Designing an antibody against a Bacteroidota response regulator

The target is a response regulator transcription factor from Bacteroidota, or possibly one domain of it. The site spans its N-terminal loop, neighboring helices and C-terminal tail, and the binder is an antibody Fv.

Target sequence: MSPEVLFSNREMEVLSLIAKGYRTYEMAEKLFISGKTIETHRKNLIHKSQVKNTAELIAFAHERGLL

Starting antibody: VH: QVQLQESGPGLVKPSETLSLTCTVSGGSIDFIGYRLGWIRQPPGKGLEWIGSISSSGSTSYNPSLKSRVTISVDTSKNQFSLKMNSMTAADTAVYYCARGQQSVSLSSPRPSSLIFAYWGQGTLVTVSS VL: QSALTQPPSVSGAPGQRVAISCTGSSANIGAGNSVHWYQQLPRTAPKLLIYGKNNRPSGVPDRFSGSQSGTSASLVITGLQPEDEADYFCQSWDSGEDVEVFGTGTKVTVL

Modelled complex:
């Protein structure tokens, strides 16, 4: 059986904004959280997806039909 | 916090069209990875998935119902809706809207199944002659 | 094929263990598609109970557990409590028909 990954609600919100091209400070403003918290969610997305960076995260999300 | 509420008529005449709206509060429906679904339950019976829609408008329908079902989304109103044509007595059921999250496999490129963590309270739709 | 098969009812005394089977096919559970479970209390909407085989959402007691193997899945309730009396539904994706399928439902009665 293949391992399954479930992103949290906040992680999905951050993923959506990254895909729309927002920068960290813009995402922080839209979600009413700190830029440090945005970067924590980004790191969690990358780690959970077992990819190396944000570009690979977006490609992973597209391949899985999230985007 | 996230809440879903169905609205629409509780009584539909045979052969007419059912139209239901689901309003989402406490969170935006404009997220990737969530699909907005309609599920029905005939009285005393099980659950039947009608279909789902993404915030971008991509639809999936139960093949047994596809010819008469349309699901649409309006992200500006935080709503999605169901139209079902040619209603019959067999369509009498409680209709639920729900928000489903896609699970993601590390080894497969396709999402598996939707996880419906949020449900509306349901609305009974009776089809009477 | 449009529904997963569950026993219509199971029963147990408080403190006992009950198991609810969910039988599918090679196109759904047997394709490796995860099984989710829902609890439906009388006159209420279904509530997510188990997802992704054996994950519990916040607030679901650890006496609820799930498993799946082959074309079947099981929900186990240990330490059965009176408030566990409800209907239980499994769910999986059917890759053959491209449909979300639910189980036929099981009523749990606490004696």
């Amino acid at each position: 059986m293949s391992p399954e990954v479930l992103f949290s609600n906040r992680e999905m919100e951050v993923l959506s904004l990254i895909a729309k091209g927002y920068r960290t400070y813009e995402m922080a403003e839209k979600l009413f959280i700190s830029g440090k918290t945005i970067e924590t969610h980004r790191k969690n997305l990358i780690h959970k997806s077992q990819v190396k960076n944000t570009a690979e995260l977006i490609a992973f999300a597209h391949e899985r039909g999230l985007l | 916090q996230v809440q879903l509420q169905e609205s629409g008529p509780g009584l539909v005449k045979p052969s007419e069209t059912l139209s239901l709206t689901c309003t989402v509060s406490g969170g935006s429906i404009d997220f990737i990875g969530y699909r907005l679904g309609w599920i029905r339950q005939p009285p005393g019976k099980g659950l039947e998935w009608i279909g789902s829609i993404s915030s971008s408008g991509s639809t999936s329908y139960n093949p047994s119902l596809k010819s008469r079902v349309t699901i649409s989304v309006d992200t500006s109103k935080n709503q999605f809706s169901l139209k079902m044509n040619s209603m019959t007595a067999a369509d009498t059921a409680v209709y639920y809207c729900a928000r489903g999250q896609q699970s993601v496999s590390l080894s497969s490129p396709r999402p598996s199944s939707l996880i419906f963590a949020y449900w509306g309270q349901g609305t009974l739709v009776t089809v009477s002659s | 094929q449009s529904a997963l098969t569950q026993p219509p009812s199971v029963s147990g005394a408080p403190g006992q263990r009950v198991a609810i089977s969910c039988t599918g096919s090679s196109a759904n559970i047997g394709a490796g598609n995860s099984v989710h479970w829902y609890q439906q209390l009388p006159r209420t909407a279904p509530k997510l109970l188990i997802y992704g085989k054996n994950n519990r959402p916040s607030g679901v007691p650890d006496r609820f557990s799930g498993s799946q193997s082959g074309t079947s899945a099981s929900l186990v309730i240990t330490g059965l409590q009176p408030e566990d009396e409800a209907d239980y539904f499994c769910q999986s994706w059917d890759s053959g028909e491209d449909v979300e399928v639910f189980g036929t439902g099981t009523k749990v009665t606490v004696l």

Numbering runs sequentially along each chain. Antibody residues are marked heavy-chain or light-chain, and unmarked ones belong to the target. All structures and binding changes here are computed, with none confirmed by measurement. Each round makes replacements in the baseline, the best design so far.

Round one puts leucine in place of heavy-chain Ser103, which rests against Glu4, and glutamate in place of heavy-chain Ala117, which has no lasting contact. Predicted binding comes out stronger than for the starting design, and both join the baseline. The leucine reaches Leu6 as well as Glu4, while the glutamate only grazes Leu6 and Asn9. Added nonpolar contact may help, but neither replacement is tested alone.

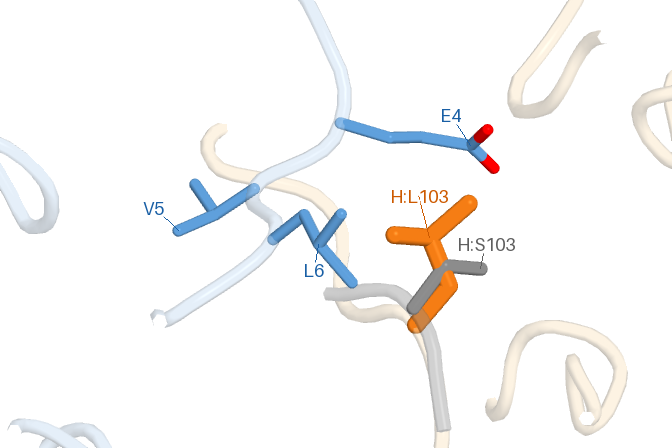
Leucine in place of heavy-chain Ser103 near Glu4, Val5 and Leu6, with the old side chain gray, the new one orange and target residues blue. These views use one predicted model apiece and draw its polar contacts as dashes; the description keeps to bonds found in a majority of the models.

Round two tries isoleucine in place of heavy-chain Leu106, which nestles among Pro3, Val5, Ser49, Gln50 and Phe60, and aspartate in place of heavy-chain Ser108, which brushes Arg64. The modelled association is on par with the baseline, which stays. Isoleucine keeps most of the packing, and aspartate forms no salt bridge with Arg64, so its charge seems to go unused.

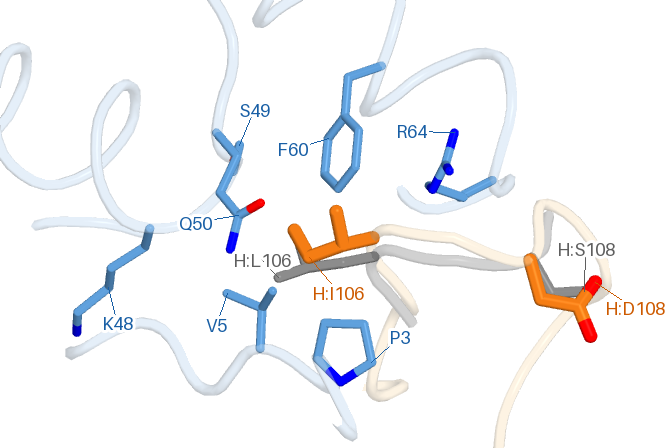
Isoleucine in place of heavy-chain Leu106 and aspartate in place of heavy-chain Ser108, with Pro3, Val5, Phe60 and Arg64.

Next comes asparagine in place of heavy-chain Ser107, now only in fleeting contact with Ser2 and Arg64. The antibody is predicted to bind like the baseline, so serine remains. Asparagine merely skims Pro3 and Arg64, apparently trading one loosely engaged polar group for another.

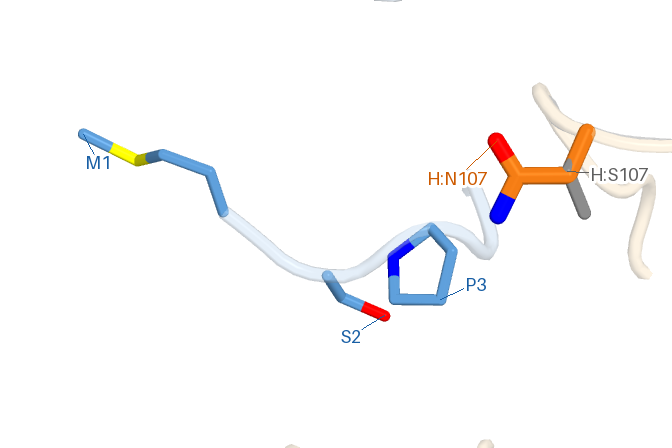
Asparagine in place of heavy-chain Ser107, beside Met1, Ser2 and Pro3.

Round four pairs serine in place of heavy-chain Asp30, a salt-bridge partner of Lys20, with asparagine in place of heavy-chain Leu103, which lies against Glu4 and Leu6. Next to the baseline, this variant is expected to bind worse, and it is dropped. The salt bridge disappears, and asparagine hydrogen-bonds to Glu4 but gives up Leu6. Either loss could be responsible.

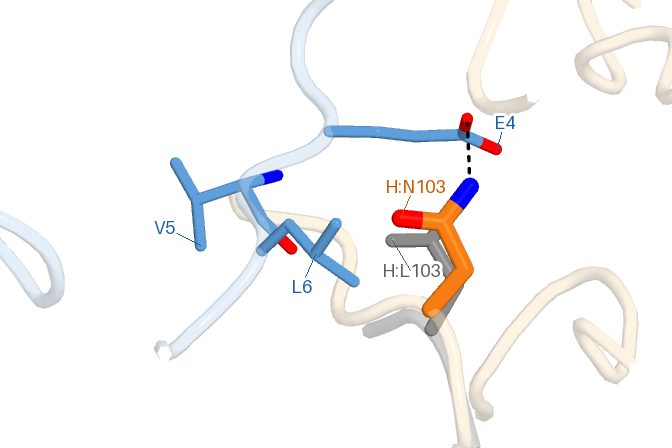
Asparagine in place of heavy-chain Leu103, near Glu4, Val5 and Leu6.

Round five has tryptophan in place of heavy-chain Asp30, the partner of Lys20, and serine in place of heavy-chain Leu106, in the pocket by Phe60. Computed binding comes out weaker, and the baseline stands. Tryptophan only grazes Glu13, while serine hydrogen-bonds to Ser2 and Gln50 but leaves Pro3, Val5, Ser49 and Phe60. The new bonds probably cannot repay the lost salt bridge and packing together.

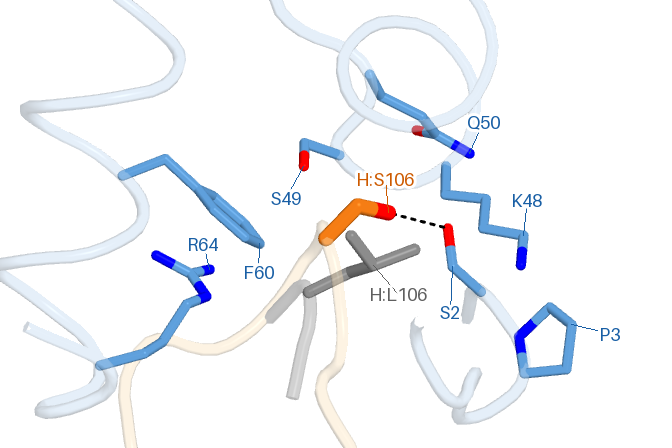
Serine in place of heavy-chain Leu106, with Ser2, Pro3, Gln50 and Phe60.

Round six tests valine in place of the pocket-filling heavy-chain Leu106, and arginine in place of heavy-chain Ser112, which hydrogen-bonds to Glu4. The predicted association matches the baseline, and neither is kept. Arginine finds no stable partner. Valine packs against just Pro3 and Gln50 but has backbone hydrogen bonds to Pro3 and Arg64, suggesting that the pocket need not be completely filled.

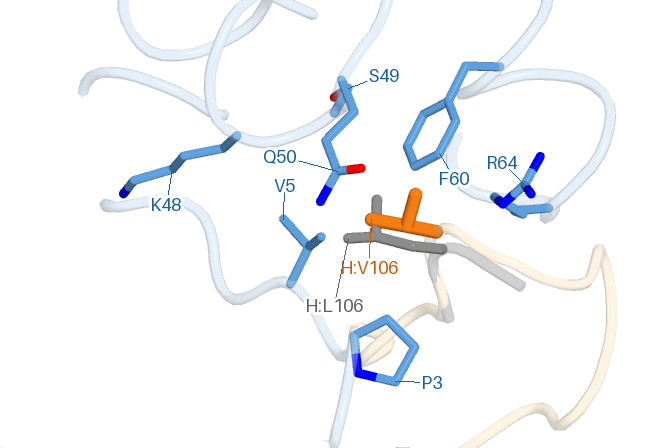
Valine in place of heavy-chain Leu106, with Pro3, Val5, Gln50 and Phe60.

Round seven puts glutamate in place of heavy-chain Phe31, which covers Glu13, Ser16, Leu17 and Leu31, and phenylalanine in place of light-chain Gly52, which hardly reaches Glu4. In the model the antibody binds like the baseline, so neither carries forward. Glutamate holds no steady contact, while the new ring settles against Glu4, Val5 and Leu6. A gain on one chain may be masking a loss on the other.

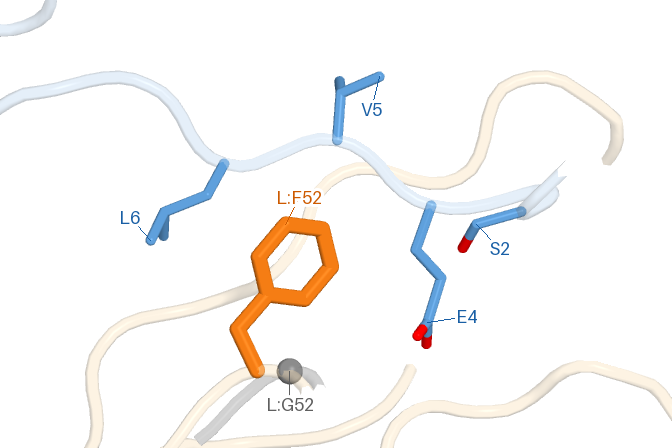
Phenylalanine in place of light-chain Gly52 near Glu4, Val5 and Leu6, with the old antibody overlaid on the new pose.

Round eight tries tyrosine in place of heavy-chain Leu106, the residue tucked between Pro3 and Phe60. The variant is predicted to bind as well as the baseline, and leucine stays. Like valine, tyrosine touches Pro3 and Gln50 and makes the same backbone bonds, which may matter more here than exact side-chain size.

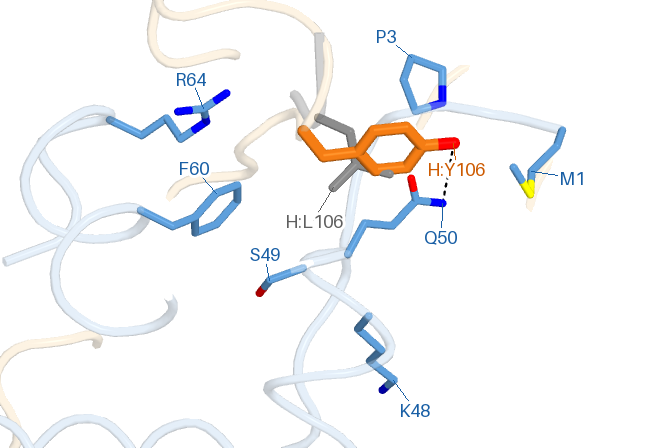
Tyrosine in place of heavy-chain Leu106, with Pro3, Gln50, Phe60 and Arg64.

Round nine combines aspartate in place of heavy-chain Val104 with isoleucine in place of heavy-chain Leu106 in the adjoining pocket. The valine pairs backbones with Val5 and sits against Val5, Phe60, Arg64 and Leu66. Predicted binding comes out far weaker than for the baseline, and the pair is discarded. No reliable pose emerges, so new contacts are unknown, but burying a charge in a largely nonpolar patch is probably costly.

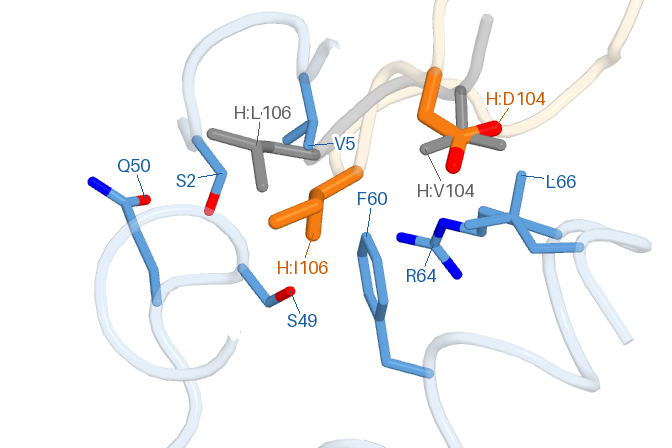
Aspartate in place of heavy-chain Val104 and isoleucine in place of heavy-chain Leu106, with Val5, Phe60, Arg64 and Leu66.

Round ten uses only isoleucine in place of heavy-chain Leu106, whose neighbors are Pro3, Val5, Ser49, Gln50 and Phe60. The computed association is level with the baseline, which is retained. Isoleucine preserves all of that packing, pointing to the aspartate as the cause of the previous round's drop.

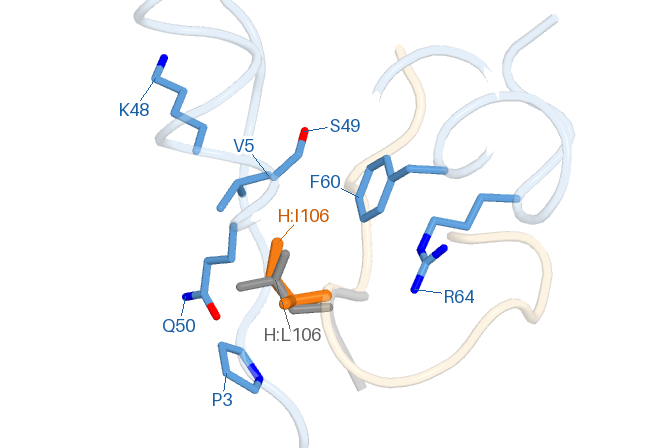
Isoleucine in place of heavy-chain Leu106, with Pro3, Val5, Ser49, Gln50 and Phe60.

Round eleven puts histidine in place of heavy-chain Gln102, which hydrogen-bonds to the backbone of Arg64. The antibody is predicted to bind far better and becomes the baseline. Histidine itself only brushes Leu66. Elsewhere, heavy-chain Val104 trades Arg64 for Phe7, and heavy-chain Gly33 gains a backbone hydrogen bond to Ser16. The loops may seat better, but the contacts do not explain so large a gain.

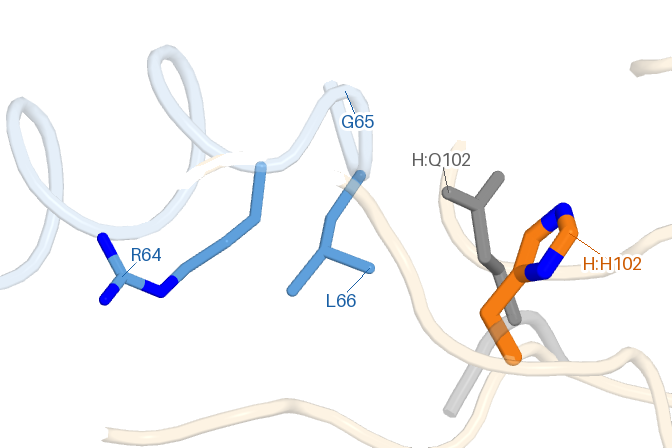
Histidine in place of heavy-chain Gln102, beside Arg64, Gly65 and Leu66.

Round twelve brings methionine in place of heavy-chain Leu106, still in its pocket, and valine in place of heavy-chain Ile115, which leans on Leu6. Next to the baseline, the variant is expected to bind worse and is set aside. Methionine misses Val5, and valine still reaches Leu6. Since other side chains lose Val5 without a predicted penalty, the contacts leave this result unexplained.

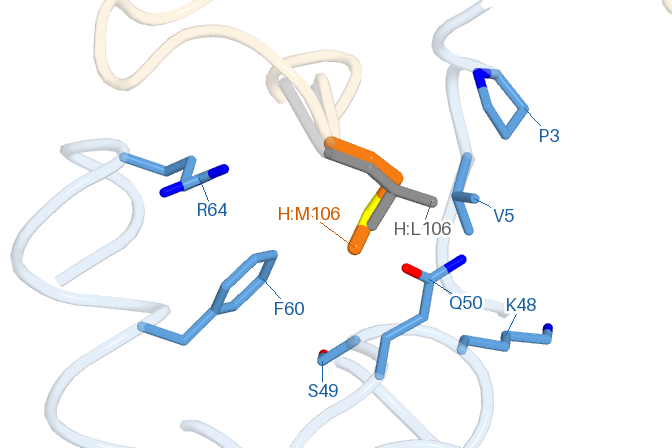
Methionine in place of heavy-chain Leu106, with Pro3, Val5, Gln50 and Phe60.

Round thirteen introduces tyrosine in place of heavy-chain Ser105, whose backbone bonds to Arg64, and tryptophan in place of light-chain Tyr51, a framework residue touching Leu6. Modelled binding comes out stronger, and both enter the baseline. Tyrosine keeps the bond and lies against Ser2 and Glu4, while tryptophan spans Glu4, Val5 and Leu6. The backbones of heavy-chain Leu106 and heavy-chain Ser107 also bond to Ser2. Together the rings plausibly hold the N-terminal loop more snugly.

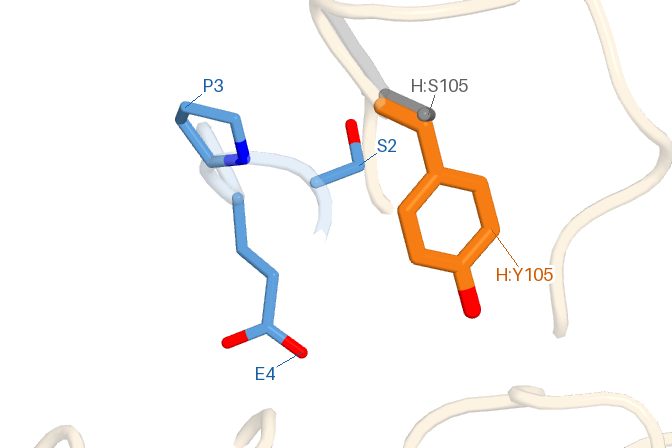
Tyrosine in place of heavy-chain Ser105, near Ser2, Pro3 and Glu4.

Round fourteen sets arginine in place of heavy-chain Ile32, which contacts Ser16 and Leu67, and methionine in place of heavy-chain Leu106, now also bonded to Ser2. The predicted association is strongly disfavored relative to the baseline, and both are dropped. Arginine keeps Leu67 but lies against Lys20, where like charges may repel. Methionine retains the pocket contacts but loses Ser2, so it may share the blame.

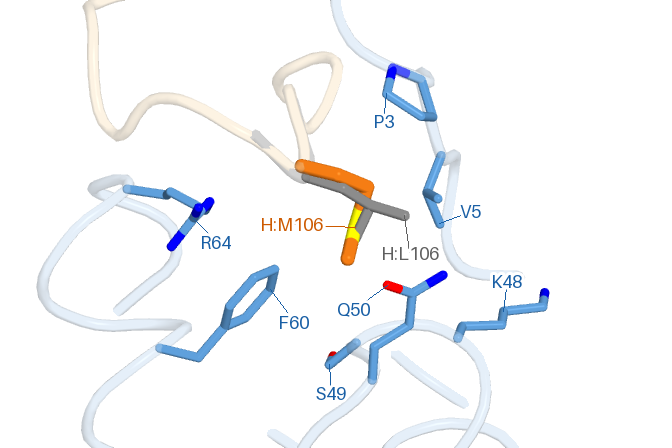
Methionine in place of heavy-chain Leu106, with Pro3, Val5, Phe60 and Arg64.

Round fifteen has valine in place of heavy-chain Phe31, the ring over Glu13, Ser16, Leu17 and Leu31. The antibody is computed to bind worse than the baseline, so phenylalanine stays. Valine touches Met12, Glu13 and Ser16 but neither leucine, and heavy-chain Tyr34 lets go of Glu13. The ring's reach seems useful, which fits the idea that round seven hid a loss.

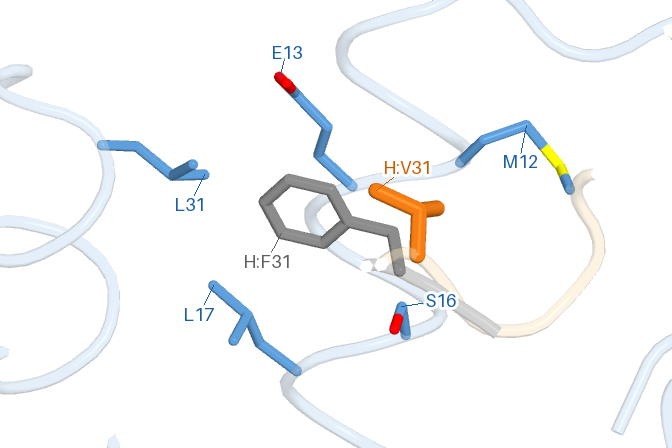
Valine in place of heavy-chain Phe31, with Met12, Glu13, Ser16, Leu17 and Leu31.

Round sixteen puts serine back in place of heavy-chain Tyr105, which rests on Ser2 and Glu4. Next to the baseline, the variant is predicted to bind far worse, and tyrosine is kept. Serine retains only the backbone bond to Arg64, and its neighbors lose their backbone bonds to Ser2. The tyrosine therefore seems to steady this stretch, and the light-chain tryptophan does not sustain the gain without it.

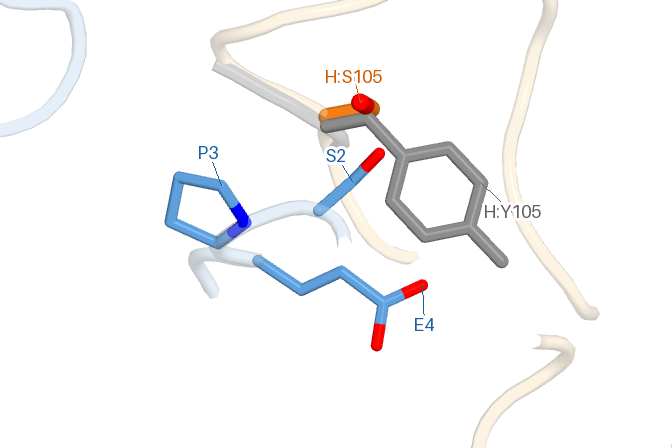
Serine in place of heavy-chain Tyr105, near Ser2, Pro3 and Glu4.

Round seventeen tries methionine in place of heavy-chain Glu117, which grazes Leu6 and Asn9, and asparagine in place of light-chain Lys53, which touches Met1 and forms a salt bridge and backbone bond with Glu4. Predicted binding comes out far weaker, leaving the baseline unchanged. Methionine just skims Leu6, and asparagine just skims Glu4. Losing the lysine's grip is the likelier cause, though it is not isolated.

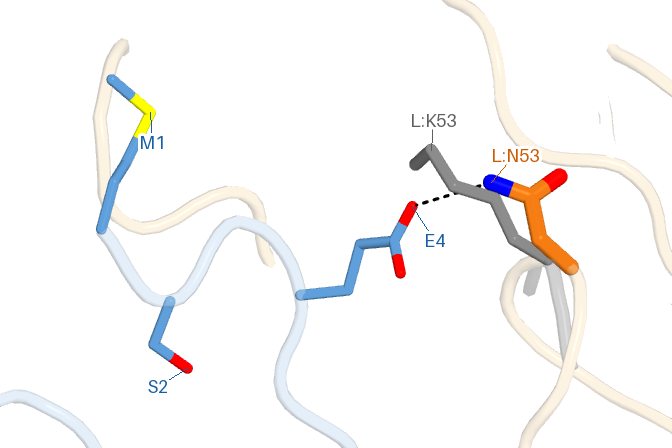
Asparagine in place of light-chain Lys53, beside Met1, Ser2 and Glu4.

The best design overall is the baseline from round thirteen, which has a confidently modelled interface and is predicted to bind far better than the start. It carries heavy-chain His102, Leu103, Tyr105 and Glu117, plus light-chain Trp51.

Final antibody: VH: QVQLQESGPGLVKPSETLSLTCTVSGGSIDFIGYRLGWIRQPPGKGLEWIGSISSSGSTSYNPSLKSRVTISVDTSKNQFSLKMNSMTAADTAVYYCARGQHLVYLSSPRPSSLIFEYWGQGTLVTVSS VL: QSALTQPPSVSGAPGQRVAISCTGSSANIGAGNSVHWYQQLPRTAPKLLIWGKNNRPSGVPDRFSGSQSGTSASLVITGLQPEDEADYFCQSWDSGEDVEVFGTGTKVTVL

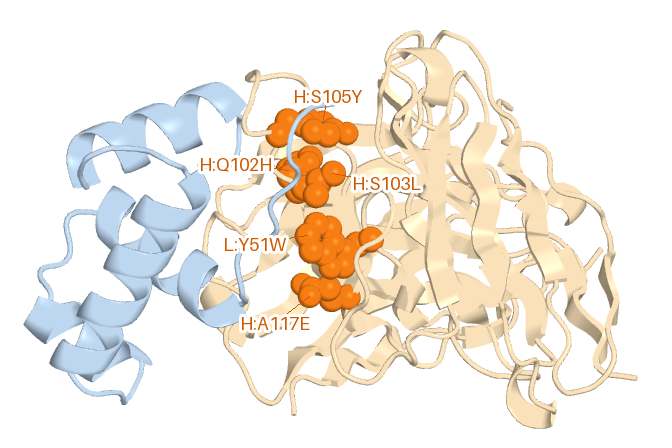
The final complex, with the target pale blue, the antibody pale orange and side chains that differ from the start as orange spheres.

The predictions favor a binder that pairs its backbone with the target's N-terminal loop and covers the nonpolar surface beside it. On the heavy chain, that means valine at 104 against Val5, Phe7, Phe60 and Leu66, tyrosine at 105 over Ser2 and Glu4, and phenylalanine at 31 reaching Leu17 and Leu31. Histidine at heavy-chain 102 is strongly favored, for unclear reasons. Heavy-chain 106 accepts leucine, isoleucine, valine or tyrosine, though designs with serine or methionine there, always alongside another replacement, rank lower.

With less certainty, the predictions favor nonpolar side chains at heavy-chain 32 and 103, an acid at heavy-chain 30 facing Lys20, and a lysine at light-chain 53 facing Glu4. They argue against burying a charge at heavy-chain 104, bringing a positive charge up to Lys20, or shrinking the rings at heavy-chain 31 and 105.